Designing a minibinder against bacterial nicotinamidase/pyrazinamidase

This site on bacterial nicotinamidase/pyrazinamidase posed a problem of mixed chemistry. Built largely from loops, it placed acidic side chains and exposed backbone next to nonpolar valines and prolines. A binder had to cover the nonpolar surface while leaving the polar groups access to water or hydrogen-bonding partners. All structures and binding effects described here were computed, and only experiments could confirm them.

Target sequence: MTTALILIDIQNDYFPGGALPVEGSEAATQEAARLLDRWRARHLPVIHVQHLSVRPGAPFLIPGTTGADIHVDVVPLPDEIVVTKNFPNSFRDTPLLERLRAVDADSLVIAGMMTHMCIDSTVRAAFDLGFRCVLAQDACATRNLRLDGADVPAAQVHTAFVAALNGLFAEARLTAAILADA

Starting binder, 71 residues: MMTEAELRKLFKKANPNYTEEEAKRYFKLYDVIYKKQKARGLSESEISAVAEKVLTDLQKIEFYLNYFGLN

Computed backbone of the complex, before any changes:
């Protein structure tokens, strides 16, 4: 039984110059890269998840574009698993569960983008499938949301979604704390 | 490390009419990529594969030049 690192949707469109820049994507990706370096050094399982928007007229993460590429700061190695997905839940219609079982993973460390969307969906699905989840809270980022003329700043969106996941679905931890235990 | 000649072949694929001013920036981009990936423990062949993926595609070059502030 082992702990797999899951890096979700750390893709160029979420960075400055991309189609949907996410506040804090750079800082979060630096923390994700620290986790990645540690998992590689320890020969622990790493799975990269790449979102591809396949609906007609999609404005970002379009297959074949630079925006859909995994960012160079967390580039997959040739022998590392890359799972492509078309829905926020990384398990939906993907081999992610099969891949995790093949490496005998019963617990996950989860990082990436966006906190309110693919991170939220995937953590909840992983919990329902019986995984113990640690959410690397400072290795996740999200954007402002708007509802009925009310803007919710990205920092508040992030805090609310991490708080909602923390406890039952995952243990939210800072990357430094995760690295101290690993 | 890839040689200058090898890198210029990649630049030519990305931008057939690149100028020497553009080449200077593309070399700086390679150096940034190399140093980052080397620090992460990638082998020389793995680093070359990453560099090849980026430096043969002008859109990727322009994205990372802007991102790393090399314009």
């Amino acid at each position: 039984m082992t702990t797999a690192l899951i890096l979700i949707d750390i893709q160029n469109d979420y960075f400055p110059g991309g189609a949907l820049p996410v506040e804090g994507s750079e800082a979060a990706t630096q923390e994700a890269a620290r986790l990645l370096d540690r998992w590689r050094a320890r020969h622990l399982p790493v799975i990269h998840v790449q979102h591809l928007s396949v609906r007609p007229g999609a404005p970002f993460l379009i297959p074949g574009t630079t925006g859909a590429d995994i960012h160079v700061d967390v580039v997959p190695l040739p022998d590392e698993i890359v799972v492509t997905k078309n829905f926020p839940n990384s398990f939906r219609d993907t081999p992610l569960l099969e891949r995790l079982r093949a490496v005998d993973a019963d617990s996950l460390v989860i990082a990436g983008m966006m906190t309110h969307m693919c991170i939220d969906s995937t953590v909840r699905a992983a919990f329902d499938l019986g995984f113990r989840c640690v959410l690397a809270q400072d290795a996740c980022a999200t954007r402002n949301l708007r509802l009925d003329g009310a803007d919710v700043p990205a920092a508040q969106v992030h805090t609310a979604f991490v708080a909602a996941l923390n406890g039952l679905f995952a243990e939210a931890r800072l990357t430094a704390a995760i690295l101290a235990d690993a | 490390m890839m040689t200058e000649a090898e890198l210029r072949k990649l630049f030519k694929k990305a931008n057939p009419n690149y100028t020497e001013e553009e080449a200077k920036r593309y070399f700086k981009l390679y150096d940034v990529i190399y140093k980052k990936q080397k620090a992460r423990g990638l082998s020389e062949s793995e680093i070359s594969a990453v560099a090849e993926k980026v430096l043969t595609d002008l859109q990727k070059i322009e994205f990372y030049l802007n991102y790393f502030g090399l314009n």

The starting binder met the target with three helices. From helix 2, K36, Q37 and R40 reached target V72, D73 and a nearby helix. From helix 3, E46 and V50 lay against target L77 and V75. From helix 4, K60 paired with target D69, while F63, Y64 and Y67 covered the region around target N12, P16 and H71. Each variant was made from the best design so far and compared with it.

Variant 1. Changing F to Y at position 63 and F to A at position 68, both in helix 4, was predicted to weaken binding greatly. F63 had rested against target N12, G17 and T66, whereas F68 had only grazed target V72. The variant could not be placed reliably on the target. The added hydroxyl may have fitted poorly, or losing a large ring may have unsettled the helix. Both mutations were dropped.

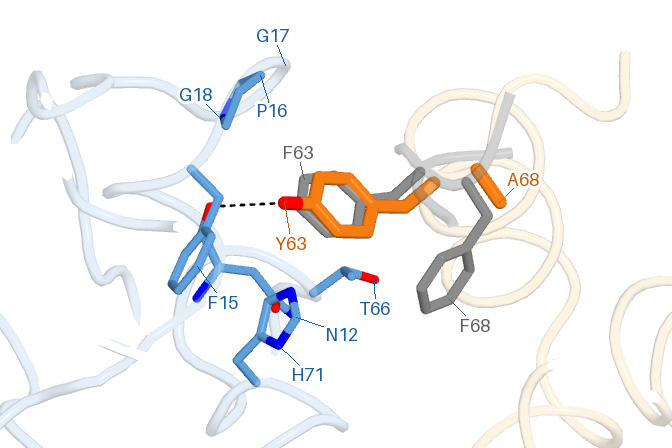
F to Y at position 63 and F to A at position 68 near target N12, G17 and T66, with old side chains gray, new ones orange and target residues blue. Dashes in these pictures mark polar contacts in a single prediction; some don't hold up in repeat predictions, and the text doesn't count them.

Variant 2. With Q to W at position 37 in helix 2 and Y to Q at position 64 in helix 4, the modelled interaction got much weaker. Both original residues had hydrogen-bonded to the backbone of target V72. Y64 had also bonded to target N12 and lain against H71 and V72, a combination that glutamine might struggle to reproduce without a ring. No dependable binding arrangement emerged, and neither mutation could be blamed alone.

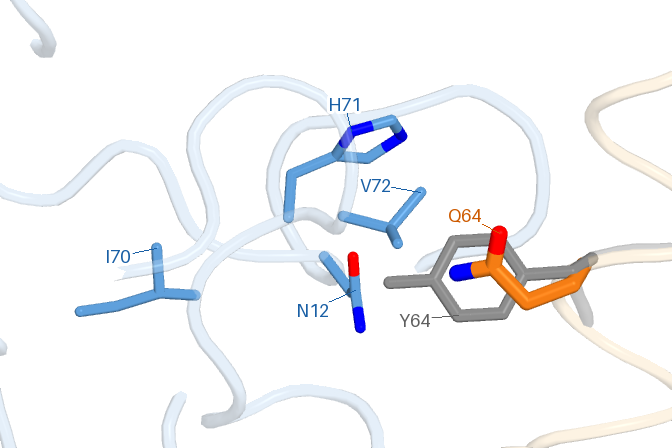
Y to Q at position 64, overlaid on the earlier pose beside target N12, H71 and V72.

Variant 3. D to N at position 57, in a loop, together with Q to E at position 59, in helix 4, was predicted to strengthen binding. Q59 had only brushed target T66, but E59 settled against it and formed a hydrogen bond, something carboxylates do well with threonine. N57 gained just a faint contact with the same threonine. The glutamate seemed the likelier contributor, though it was not tested alone. Both mutations were carried forward.

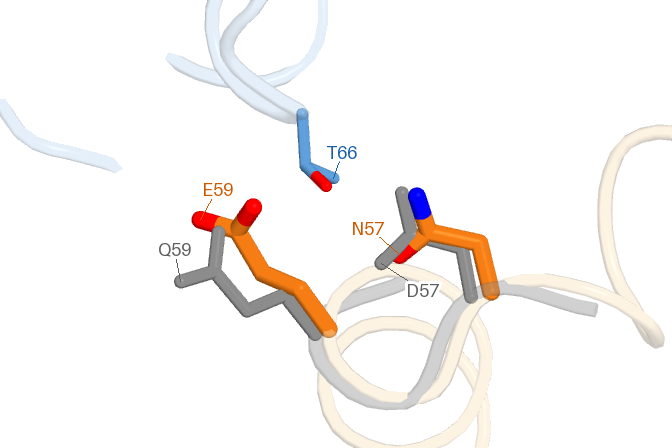
Q to E at position 59 and D to N at position 57, with target T66.

Variant 4. This variant combined S to D at position 48, K to Q at position 53, N to D at position 57 and L to K at position 58, and was predicted to bind more tightly. In helix 3, K53 had lacked a steady partner, whereas the amide of Q53 hydrogen-bonded to the backbone of target P76. Nearby, binder A49 came to rest on target P78, although L42 lost its hold on target L77. Positions 48 and 58 stayed clear of the target, and the restored D57 still grazed target T66. Better seating of helix 3 may explain the gain. This became the best design so far.

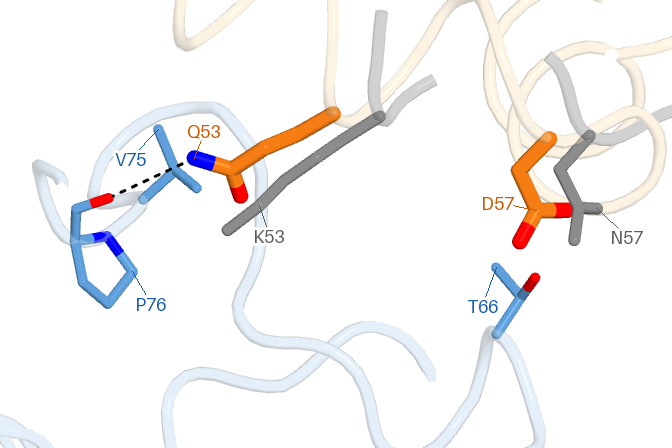
K to Q at position 53 and N to D at position 57, with target T66, V75 and P76.

Variant 5. L to F at position 42, E to M at position 46, V to M at position 50 and Q to N at position 53 made the modelled interaction far weaker. These mutations, in helix 3 and the preceding loop, came with a different pose. F42 reached target V82, M46 moved from target L77 to D69 and I70, and M50 shifted from target V75 to P76, L77 and P78. N53 lacked the backbone bond of Q53. The added nonpolar bulk apparently did not make up for the original fit, and the set was discarded.

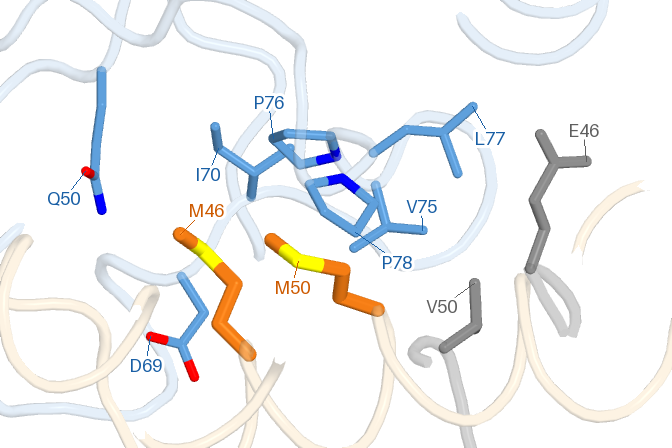
V to M at position 50 and E to M at position 46, with target D69, I70 and V75 through P78.

Variant 6. Binding was predicted to weaken sharply after V to L at position 50 in helix 3 and K to S at position 60 in helix 4. V50 had sat on target V75, while K60 had lain along target T66 and formed a salt bridge with D69. The variant's position on the target was uncertain. Serine cannot supply that charge pairing, and leucine may have crowded the valine's space, so either could have mattered.

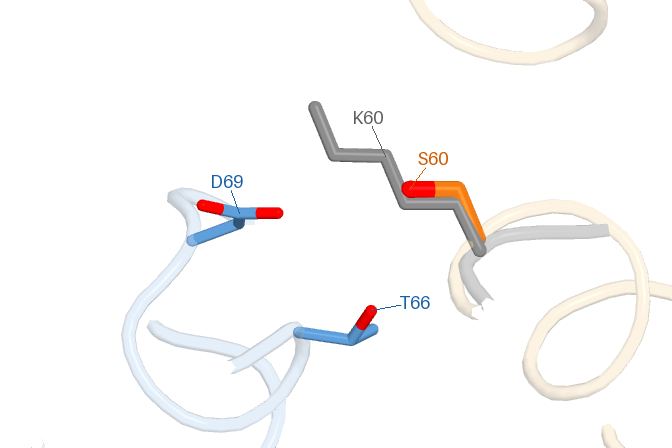
K to S at position 60, overlaid on the earlier pose beside target T66 and D69.

Variant 7. On its own, Y to L at position 67 in helix 4 was predicted to weaken binding greatly. Y67 had spread across target F15, P16, E26 and H71 and hydrogen-bonded to E26. Leucine reached only P16 and H71, and elsewhere binder R40 lost a salt bridge to target D37. Nonpolar character alone seemed insufficient here, without tyrosine's broad ring and hydroxyl. Y67 was retained.

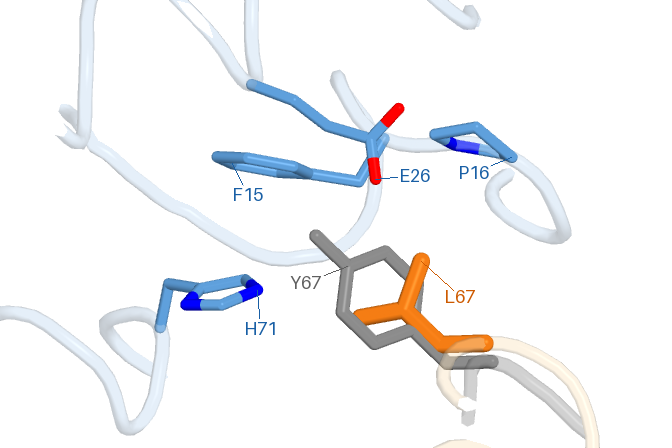
Y to L at position 67, with target F15, P16, E26 and H71.

Variant 8. A variant carrying K to D at position 36, R to V at position 40, A to K at position 49 and F to S at position 63 was predicted to bind much more weakly. Binder K36 and R40 had formed salt bridges with target D73 and D37, respectively. Both disappeared as the binder adopted another pose, with V40 against target P16, P21 and E23. K49 had no steady contact, and S63 moved to target G57 and P59. Removing positive charge opposite an acidic patch plausibly contributed, but no single cause was isolated.

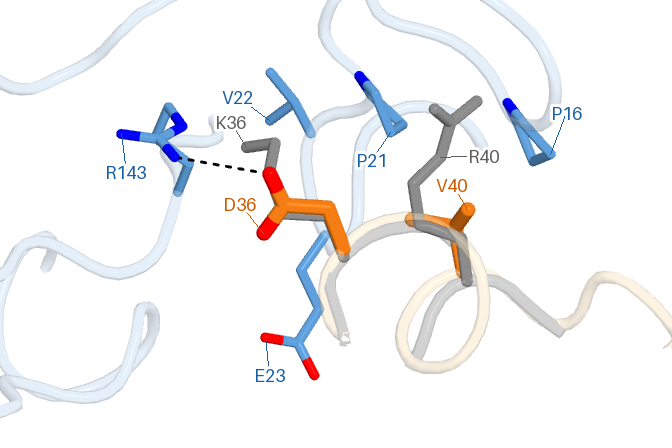
R to V at position 40 and K to D at position 36 near target P16, P21 and E23, with the old binder overlaid on the new pose.

Variant 9. The modelled interaction got weaker with R to K at position 40 in helix 2. Lysine still touched target D37 and hydrogen-bonded to the backbone of D73, but it lost the salt bridge to D37. Escaping a close approach to the target's own R40, a like charge, did not compensate. Arginine's longer, forked side chain probably served both partners better, and it stayed.

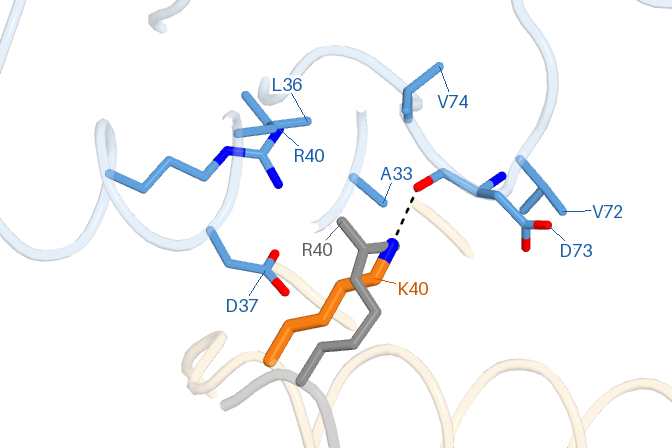
R to K at position 40, with target D37, R40 and D73.

Variant 10. Together, V to F at position 54, D to T at position 57, E to A at position 59 and Y to E at position 67 were predicted to weaken binding severely. In helix 3, F54 covered target V72 and V75, which the valine had scarcely reached. However, T57 lost touch with target T66, A59 gave up the hydrogen bond to it, and E67 merely brushed target P16. Replacing the tyrosine with an acid near target E26 was a likely liability, and it could have hidden any benefit from F54.

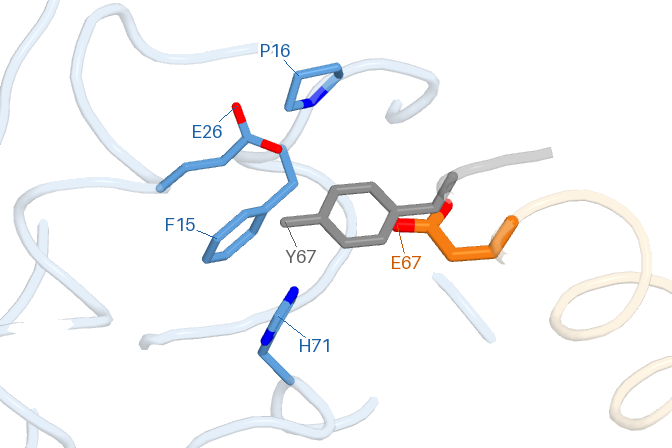
Y to E at position 67, with target F15, P16, E26 and H71.

Variant 11. Y to H at position 67 gave a binder predicted to bind far more weakly. Histidine still lay against target F15, E26 and H71, and even hydrogen-bonded to H71, but it lost P16 and the bond to E26. Across the interface, Q53 also lost its bond to target P76. As with leucine, a shorter side chain seemed unable to span the whole patch.

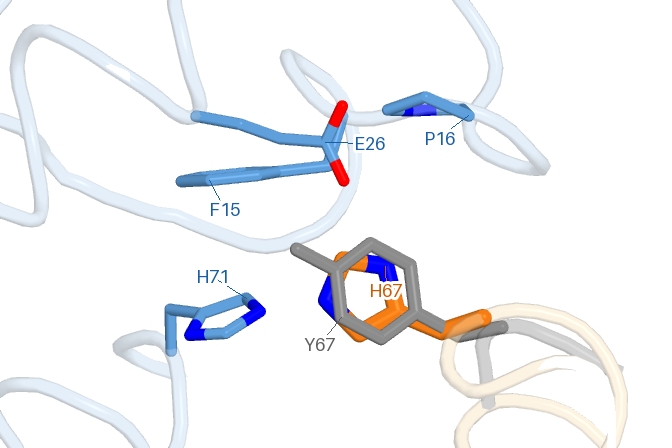
Y to H at position 67, with target F15, P16, E26 and H71.

Variant 12. Pairing R to I at position 40 with Y to H at position 64 was predicted to weaken binding drastically. Isoleucine could replace neither arginine's salt bridge to target D37 nor its bond to the D73 backbone. Histidine may have been too short to link target N12 and V72 as Y64 had. With no trustworthy pose, these remained inferences, and the pair was set aside.

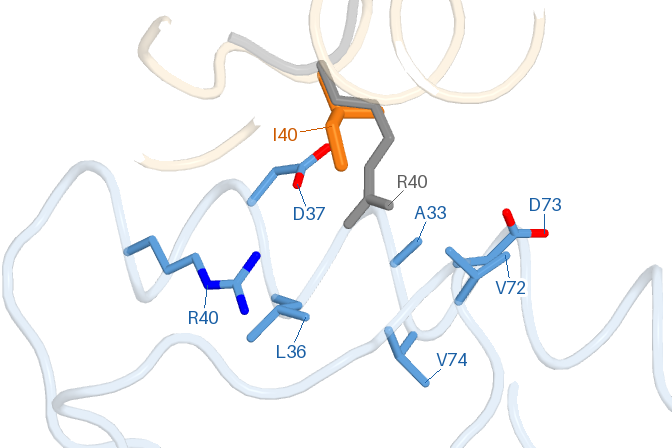
R to I at position 40, overlaid on the earlier pose beside target D37, R40 and D73.

Variant 13. The single mutation Q to F at position 37 in helix 2 was predicted to strengthen binding greatly. Although Q37 had bonded to the backbone of target V72 at the start, by this stage it hardly touched that residue. Phenylalanine laid its ring against the valine. An underused polar group had given way to a nonpolar contact, probably shielding V72 from water. This became the best design so far.

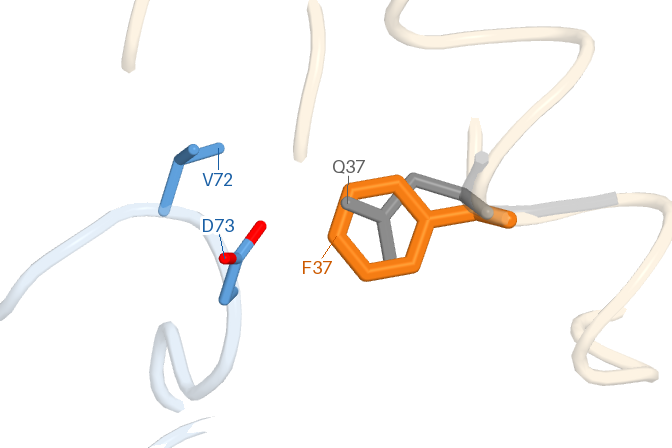
Q to F at position 37, with target V72 and D73.

Variant 14. With F to Y at position 37, the design was predicted to bind more weakly. Tyrosine kept the contact with target V72, extended it to D73 and hydrogen-bonded to the backbone of both. Meanwhile, binder Y64 lost contact with target H71. The contacts did not clearly explain the result, though stripping water from the hydroxyl may have cost more than the new bonds returned. F37 was kept.

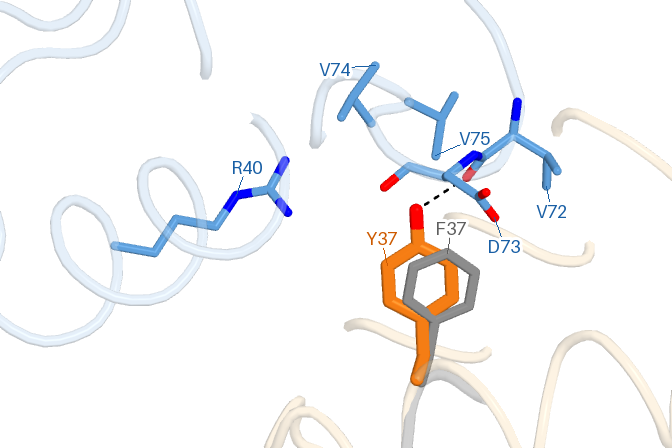
F to Y at position 37, with target V72, D73 and V74.

Variant 15. F to H at position 63 in helix 4 made the modelled interaction weaker. Histidine stayed against target N12 and T66 but no longer covered G17. Its neighbors loosened too: Y64 lost its hydrogen bond to target N12, and K60 lay less closely against target T66 and D69. The larger, nonpolar phenylalanine ring probably seated this helix better, and it was retained.

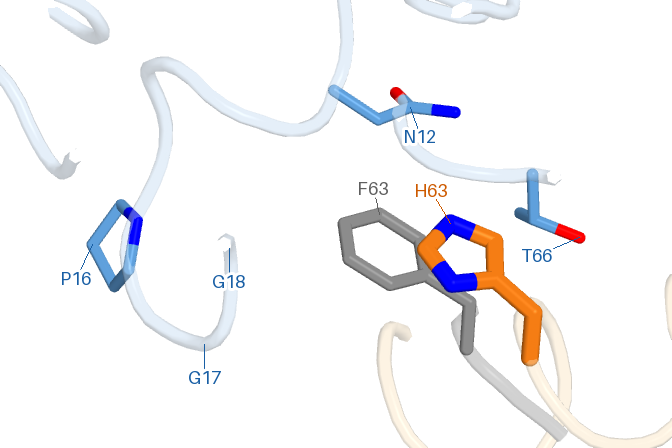
F to H at position 63, with target N12, G17 and T66.

Variant 16. After K to L at position 36 in helix 2, binding was predicted to be much weaker. K36 had lain against target D73 and formed a salt bridge with it. Leucine offered no positive charge, and the binder no longer had a well-defined place on the target. Because this mutation stood alone, it suggested that the charge pair helped to anchor helix 2.

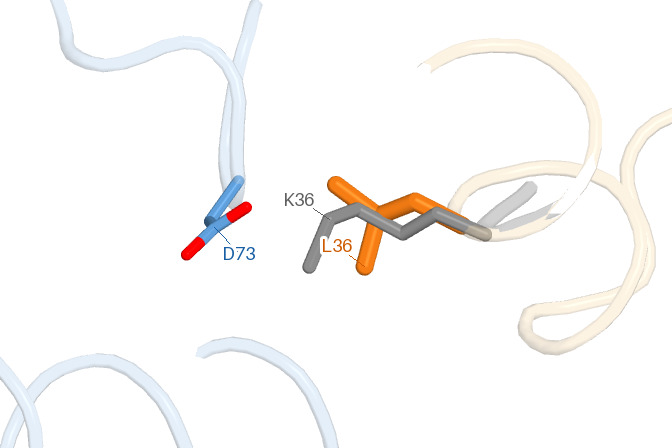
K to L at position 36, overlaid on the earlier pose beside target D73.

Variant 17. K to Y at position 36, combined with L to E at position 42 in the following loop, was predicted to weaken binding greatly. L42 had only skimmed target R40 and L77, while replacing K36 again removed the charged partner of target D73. The resulting pose was too uncertain to interpret. The outcome fitted a need for lysine at position 36, although E42 may also have contributed.

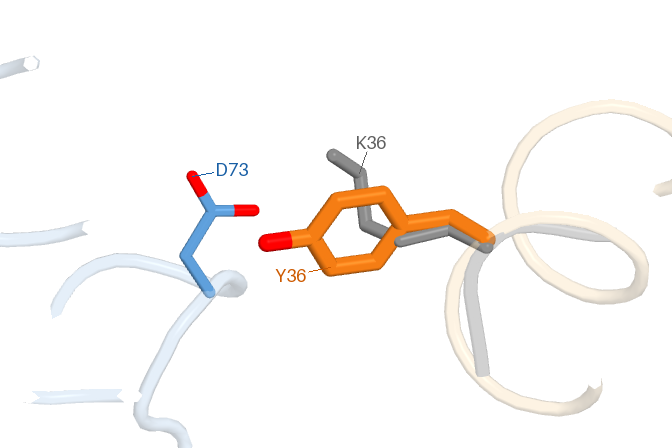
K to Y at position 36, overlaid on the earlier pose beside target D73.

The best design overall was variant 13, which had a confidently modelled interface and was predicted to bind much more tightly than the start. It carried Q to F at position 37, S to D at position 48, K to Q at position 53, L to K at position 58 and Q to E at position 59.

Final binder: MMTEAELRKLFKKANPNYTEEEAKRYFKLYDVIYKKFKARGLSESEIDAVAEQVLTDKEKIEFYLNYFGLN

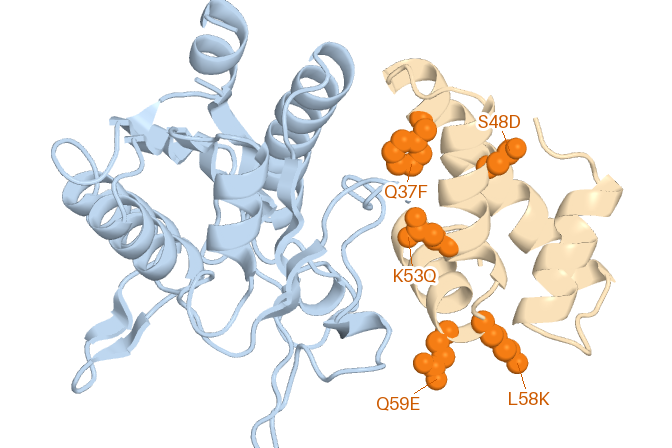
The final complex, with the target pale blue, the binder pale orange and side chains that differ from the start as orange spheres.

The predictions favored a nonpolar ring over target V72, flanked by well-placed positive charges. On binder helix 2, that meant phenylalanine at position 37, lysine at 36 for target D73 and arginine at 40 for target D37. On helix 4, they favored phenylalanine at 63 against target G17 and tyrosine at 67 spanning target F15, P16, E26 and H71. Single mutations supported each of these choices.

Evidence was less direct for binder Y64 linking target N12 and V72, K60 pairing with target D69, compact A49 and V50 against target P78 and V75, and Q53 bonding to the target P76 backbone, since these changed only in combinations. The predictions argued against removing the positive charges, shortening the helix 4 aromatics, or adding a hydroxyl at position 37, even when it brought new hydrogen bonds.